Interviewer: The starting design is a nanobody against the 2'-5' RNA ligase of Candidatus Shapirobacteria.

The target sequence is: MKNLGYVEAKIDEFSIKTFHRLILKICHKNDFYKSDVIDYINGDVTNKLHLTLFYGCNVTGVKLKQLKNYVRNIKLSKLNLGRLFLIPGYKNLYQVLCVEVIDGNNELKNISDDISNFGYDQSVVHDKFTPHLTLAYVNSNYKVPSDIQSPKSVKVKAINYFCE

The nanobody sequence is: QVQLQESGGGLVQSGGSLRLSCAASRNISELYDMGWYRQAPGNQRELVASILSTGTTDYVDSVKGRFTISRDIAENTVYLQMNSLNPEDTAVYYCKGVRIRGVFTRIYWGKGTQVTVSS

Backbone model:
Amino acid sequence: MKNLGYVEAKIDEFSIKTFHRLILKICHKNDFYKSDVIDYINGDVTNKLHLTLFYGCNVTGVKLKQLKNYVRNIKLSKLNLGRLFLIPGYKNLYQVLCVEVIDGNNELKNISDDISNFGYDQSVVHDKFTPHLTLAYVNSNYKVPSDIQSPKSVKVKAINYFCE
Amino acid sequence: QVQLQESGGGLVQSGGSLRLSCAASRNISELYDMGWYRQAPGNQRELVASILSTGTTDYVDSVKGRFTISRDIAENTVYLQMNSLNPEDTAVYYCKGVRIRGVFTRIYWGKGTQVTVSS
């Protein structure tokens, strides 16, 4: 049984701190959703700020070496950001508070597609490519405040392949 | 990877009982939603019962009061107690597990176990 891989672009520490302060401004303590059973659903997650380029790689041997080389050669230094938005959580039990990553020229989509073409596992449900940074898990009744000023770009610190 | 293995199926007379088990190869605490689905010949696979990590259960109307889903985290197993069985319950029963990682969903299926209820 093969472990699944994923590729992430890690975000610079200054931006992590900036988004942490933003979350403290727009979320009250009781807005956060934390699972009593599943640890990774844990309220404010700005300390792990990242862009997932692709999740679900199922690649070994020569193809894995080629994938790692492809990842090493990805040239992304800056991500342009759009609005804050909410993604419904599983069965509407919570929401995922996100900031949009703008991909007007499909550069990120093409990178994600290239990664997927090395091989992926069908157990992963893939929806429409929606690049974003996850900021927090919040309650299903949470609403994004109007007129929020948020960072318009972030720097990419590193791009890595990980295996679960 | 999570592997799911069903057991406990078989042939039973109408009015009888069976207990299905679904053993997981990894900690089921990683599975946010687990459940039982069934498929009769010529039909689509349908939900029978599910249990969330929160303990919340859901049942299709035709089995309410007769079937009970439960989980034992220490044994990495989900159970379906089926009482007052009737021939309409005849189907292959599949275990399903759902793992959530951020915004991503992974779905795992067992290979199924046959339940046959004779009149």

How does it sit?

Designer: Mostly through CDR3. Numbering sequentially along each chain, binder Val103 and Phe104 rest on the target's strands, Thr105 and Ile107 pair backbones with target Val125 and Ser123, and binder Arg106 forms a salt bridge with target Glu164. In CDR1, Tyr32 and Asp33 lie against target Tyr90. However plausible, all these structures and binding effects are computed, not measured.

Interviewer: Is R106Y+I107Y expected to increase affinity for the target?

Designer: No, a decrease is expected. The model cannot place this design reliably, so its contacts are unknown. Tyrosine cannot reproduce binder Arg106's salt bridge with target Glu164, which may matter, but either mutation could be responsible.

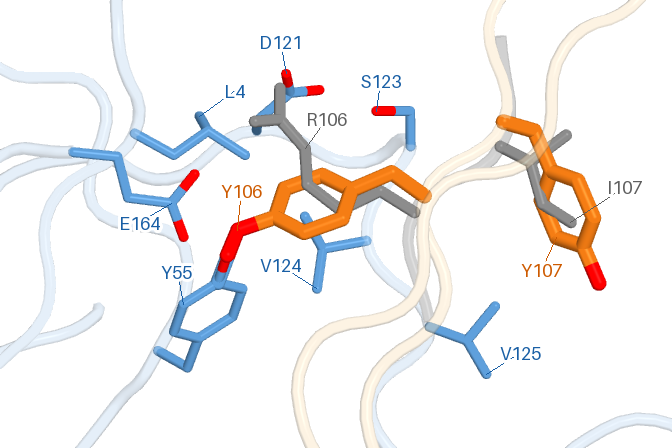
R106Y+I107Y near target Ser123, Val125 and Glu164, with old side chains gray, new ones orange and target residues blue. The close-ups each come from a single predicted structure, whose polar contacts are dashed; the text counts only contacts that most of the models share.

Interviewer: Would D33P+S50G be a step backward from the starting design?

Designer: Yes, predicted binding worsens. Binder Asp33 hydrogen-bonds to target Tyr90 and pairs with the charge of Lys91, and proline's side chain can do neither. The nanobody adopts a different pose, with its Pro33 against target Tyr40, Ile41 and Asp44. Binder position 50 makes only glancing contact either way.

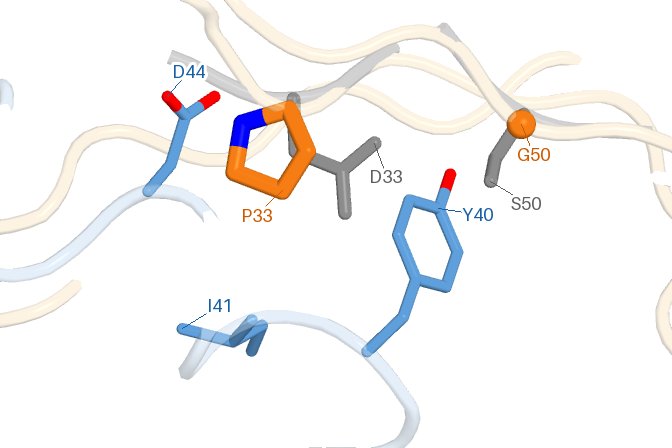
D33P+S50G near target Tyr40, Ile41 and Asp44, with the old binder laid onto the new pose.

Interviewer: I'm worried Y32F+R99K might wreck binding. Should I be?

Designer: No, it is predicted to enhance binding, and this becomes the best design so far. Binder Phe32 still nestles against target Ile38, Tyr90 and Leu93 but loses the hydrogen bond to Tyr33. Binder Lys99 gives up arginine's salt bridge with target Glu164. Those losses don't explain the gain.

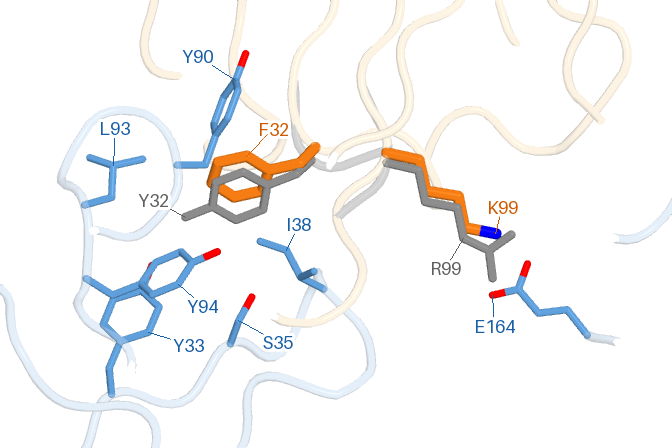
Y32F+R99K with target Tyr33, Ile38, Tyr90, Leu93 and Glu164.

Interviewer: Is complex formation favoured or disfavoured by adding F32I+R101H+G102D?

Designer: Favoured, in the prediction, so all three carry forward. In CDR3, Asp102 hydrogen-bonds to target His132 and Thr134, polar strand residues that glycine left unengaged. Binder His101 stays against target Tyr6 and Tyr55, without the salt bridge to Glu164 that arginine had acquired. Binder Ile32 touches target Tyr90, Leu93 and Tyr94, and binder Leu52 now reaches that same leucine. The aspartate plausibly helps, but its effect isn't isolated.

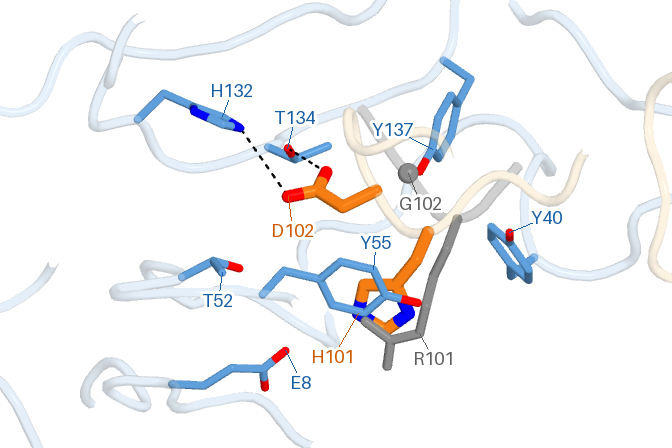
R101H+G102D with target Tyr55, His132 and Thr134.

Interviewer: Would you expect E30I+V103T to loosen that design's hold?

Designer: No, the modelled hold tightens, making this the best design so far. Binder Ile30 gains a backbone hydrogen bond with target Tyr40, where glutamate had no lasting contact. Binder Thr103, shaped like valine but carrying a hydroxyl, stays against target Val96 and hydrogen-bonds to His132. Binder Asp102 switches from target His132 to His50 and adds a backbone bond with Tyr137. The polar groups may be better matched this way.

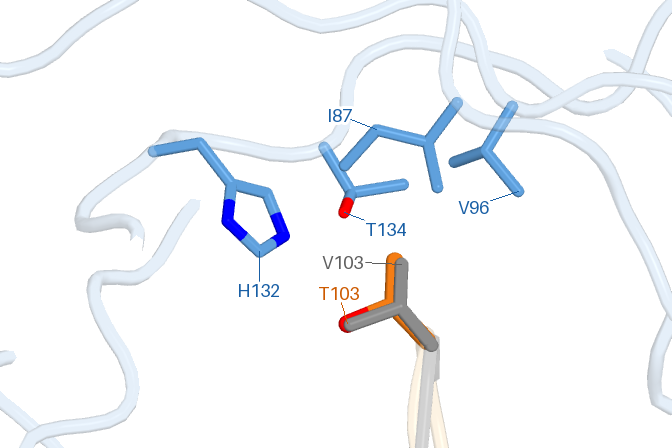
V103T with target Ile87, Val96, His132 and Thr134.

Interviewer: Is I32F+H101R expected to raise affinity from there?

Designer: No, a large decrease is expected. Binder Ile32 had lain against target Ile38, Tyr90 and Leu93, and binder His101 against target Tyr6 and Tyr55, but the new placement is too uncertain to read. Both larger residues appeared in an earlier best design, so their effect may depend on their neighbours.

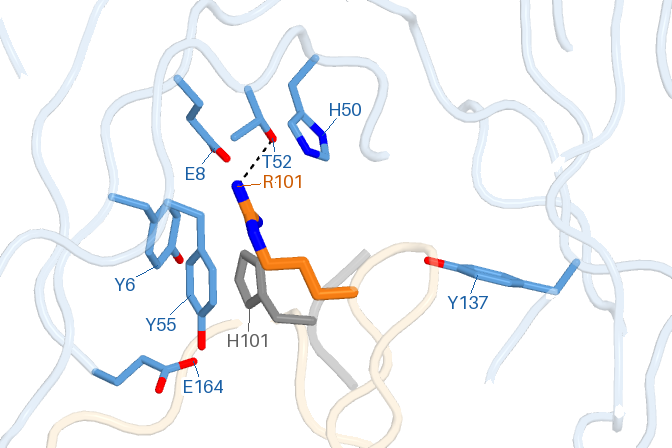
H101R with target Tyr6, Tyr55 and Glu164.

Interviewer: Would D102T+R106S be a step backward from the best design so far?

Designer: Yes, predicted binding worsens sharply. Binder Thr102 loses the bonds to target His50, Thr134 and Tyr137. Binder Ser106 keeps target Val124 but reaches neither Leu4 nor Glu164. Both mutations remove a charge that had partners, so both could contribute.

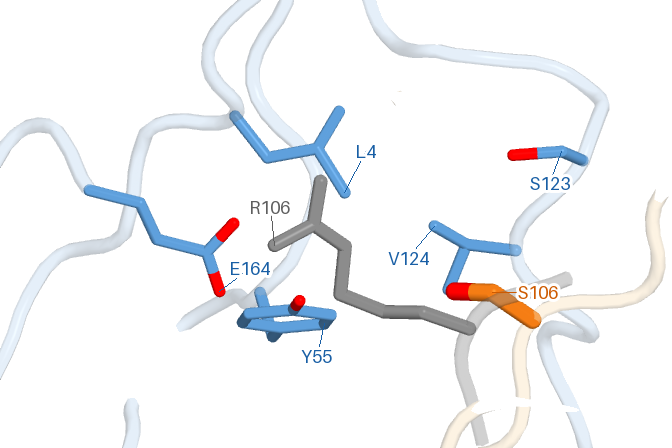
R106S with target Leu4, Val124 and Glu164.

Interviewer: Should I worry that L52W+D102S might wreck binding?

Designer: Yes, binding is predicted to be much weaker. In CDR2, Trp52 keeps leucine's contacts with target Tyr90 and Leu93 and adds Lys91. Binder Ser102, however, only grazes target Tyr40 and Tyr137. A short, neutral side chain probably cannot sustain aspartate's hydrogen bonds, though tryptophan's bulk may also cost something.

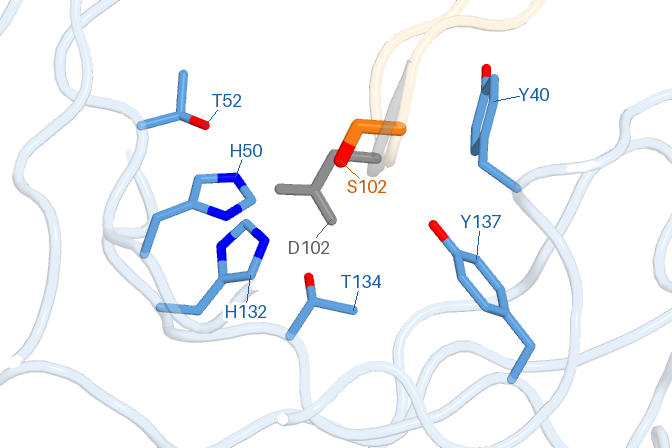
D102S with target His50, Thr134 and Tyr137.

Interviewer: Does L31I+R106H favour or disfavour complex formation?

Designer: It is computed to disfavour it. Binder position 31 just brushes target Ile38 with either residue. Binder His106 stays on target Leu4 and Val124 and hydrogen-bonds to Ser123, but the Glu164 salt bridge goes, as does binder Asp102's backbone bond with target Tyr137. Arginine's reach and charge seem hard to replace.

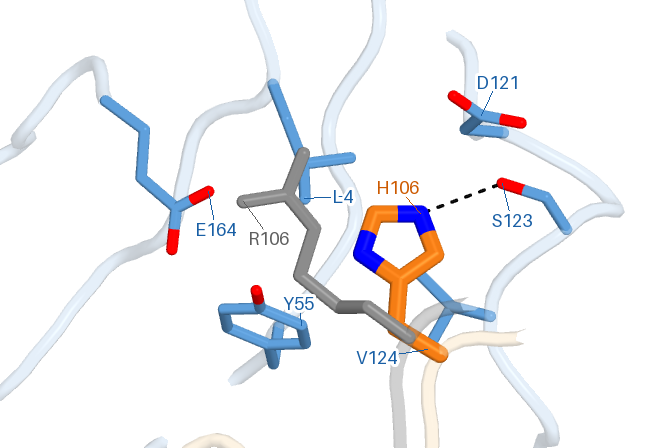
R106H with target Leu4, Ser123, Val124 and Glu164.

Interviewer: Would you expect S29I+T103V to loosen the hold?

Designer: Yes, it loosens in the model. Binder Ile29 finds no stable partner where serine skimmed target Val37 and Ile38. Binder Val103 regains target Ile87 but lacks the hydroxyl that bonded to His132. Binder Asp102 returns to that histidine, leaving target His50 and Tyr137, which suggests that threonine helps direct its neighbour.

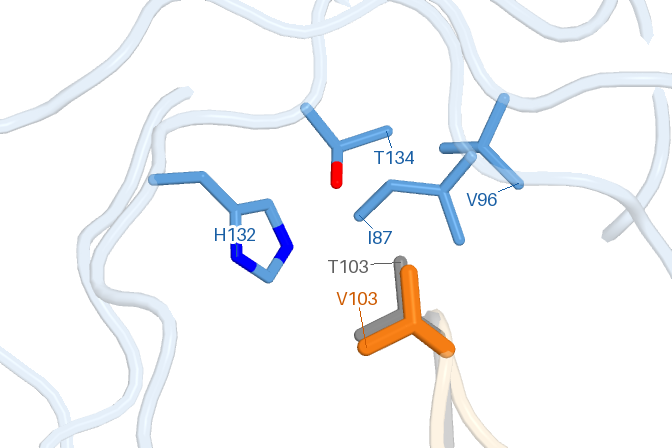
T103V with target Ile87, Val96 and His132.

Interviewer: Should we expect higher affinity from I100P+D102Q?

Designer: No, lower affinity is expected. Binder Pro100 still touches target Tyr40 and Ile41 but loses Tyr90 and the backbone bond with Tyr40, perhaps because proline has no amide hydrogen. Binder Gln102, longer than aspartate and uncharged, keeps the bond to target His50 but not those to Thr134 and Tyr137.

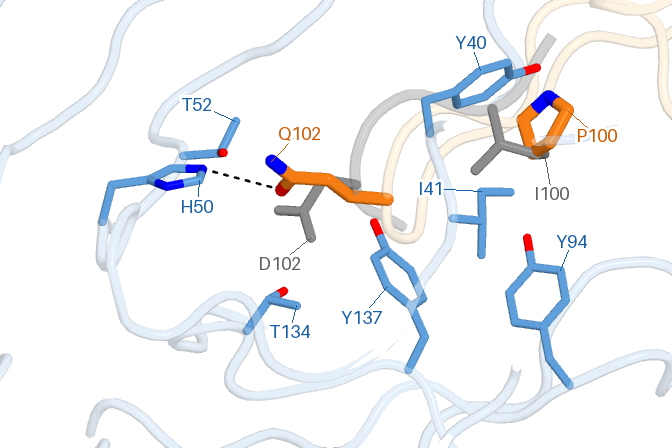
I100P+D102Q with target Tyr40, Ile41, His50 and Thr134.

Interviewer: Would L52F+T103V set this binder back?

Designer: Yes, a long way, according to the prediction. Binder Phe52 meets target Lys91 instead of Tyr90 and Leu93. With Val103, the binder's Asp102 again leaves target His50 and Tyr137 for His132, and binder Arg106 loses its salt bridge. The fall is steeper than with S29I+T103V, hinting that phenylalanine fits poorly at 52.

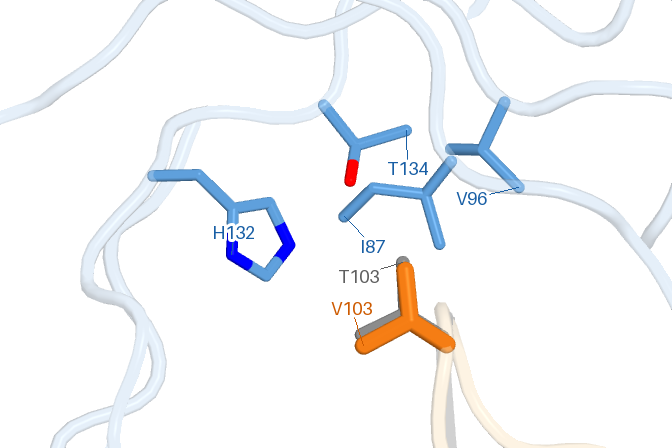
T103V with target Val96, His132 and Thr134.

Interviewer: I'm uneasy about what I32Y+L52V+D102S might do to binding. Should I be?

Designer: Yes, it is predicted to worsen greatly. Binder Tyr32 keeps isoleucine's partners, but the shorter Val52 loses target Tyr90 and Leu93. Binder Ser102 trades aspartate's network for a backbone bond with target Tyr40. The pose also shifts, making the blame hard to divide.

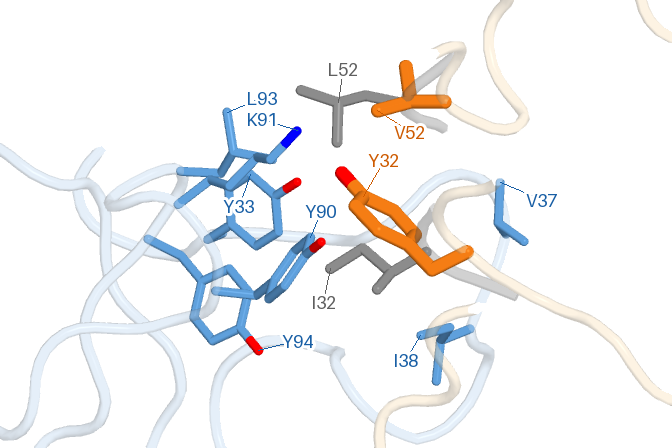
I32Y+L52V with target Ile38, Tyr90 and Leu93.

Interviewer: Is the complex favoured or disfavoured by D102L+R106Y?

Designer: Strongly disfavoured, as modelled. Binder Leu102 makes a backbone bond with target Tyr40 but offers only a nonpolar surface to His50. Binder Tyr106 keeps target Leu4 and Val124 and hydrogen-bonds to Tyr55, yet loses Glu164. The new contacts apparently cannot make up for the charged ones.

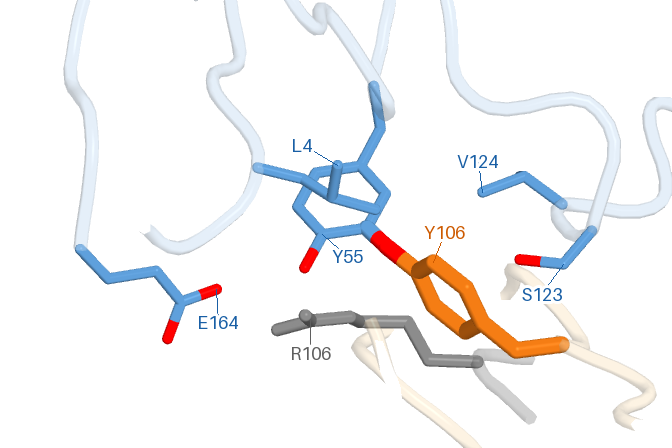
R106Y with target Leu4, Tyr55, Val124 and Glu164.

Interviewer: Would you expect I32F+T105E to loosen the binder's grip?

Designer: Yes, the predicted grip is far looser. The local contacts don't explain it: binder Phe32 adds target Ile41, while binder Glu105 keeps the backbone pairing with target Val125 and adds Tyr90. The cost may be indirect, since binder Ile30, Leu52 and Asp102 lose interactions with target Tyr40, Tyr90 and His50, respectively.

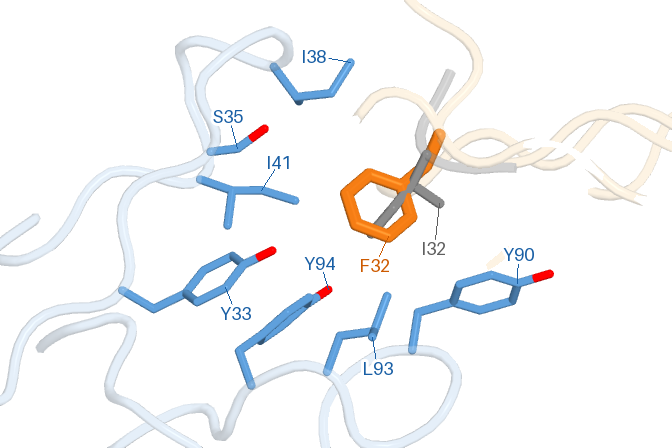
I32F with target Ile38, Ile41, Tyr90 and Leu93.

Interviewer: Which design comes out best overall?

Designer: The one carrying E30I+Y32I+R99K+R101H+G102D+V103T. It is predicted to bind far better than the start, and its interface is modelled with confidence.

Its sequence is: QVQLQESGGGLVQSGGSLRLSCAASRNISILIDMGWYRQAPGNQRELVASILSTGTTDYVDSVKGRFTISRDIAENTVYLQMNSLNPEDTAVYYCKGVKIHDTFTRIYWGKGTQVTVSS

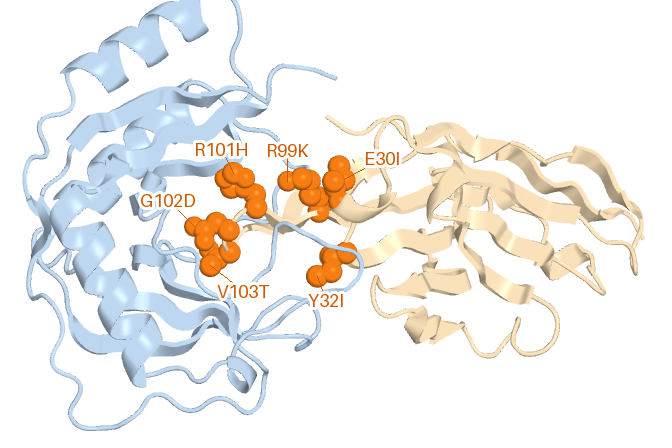
The whole final complex, with the target pale blue, the binder pale orange and side chains that differ from the start as orange spheres.

Interviewer: What does this target want from a binder?

Designer: The predictions favour a CDR3 with compact polar residues against the target's strands: binder Asp102 for target His50 and Thr134, and binder Thr103 for target His132. The rings of binder His101 and Phe104 flank them on target Tyr55. Binder Arg106 supplies a long, positive side chain for target Glu164, while binder Ile100, Thr105 and Ile107 make backbone bonds with the target's loops.

Around target Tyr90 and Leu93, they favour medium-sized aliphatic side chains, the binder's Ile32 and Leu52, with its Asp33 answering target Lys91. Binder Ile30 adds a backbone bond with target Tyr40.

They argue against replacing the binder's Asp102 or Arg106, removing the hydroxyl at 103, putting proline at 33 or 100, resizing Leu52, or returning an aromatic ring to 32 in this design. Because the mutations always come in combinations, each preference is an inference.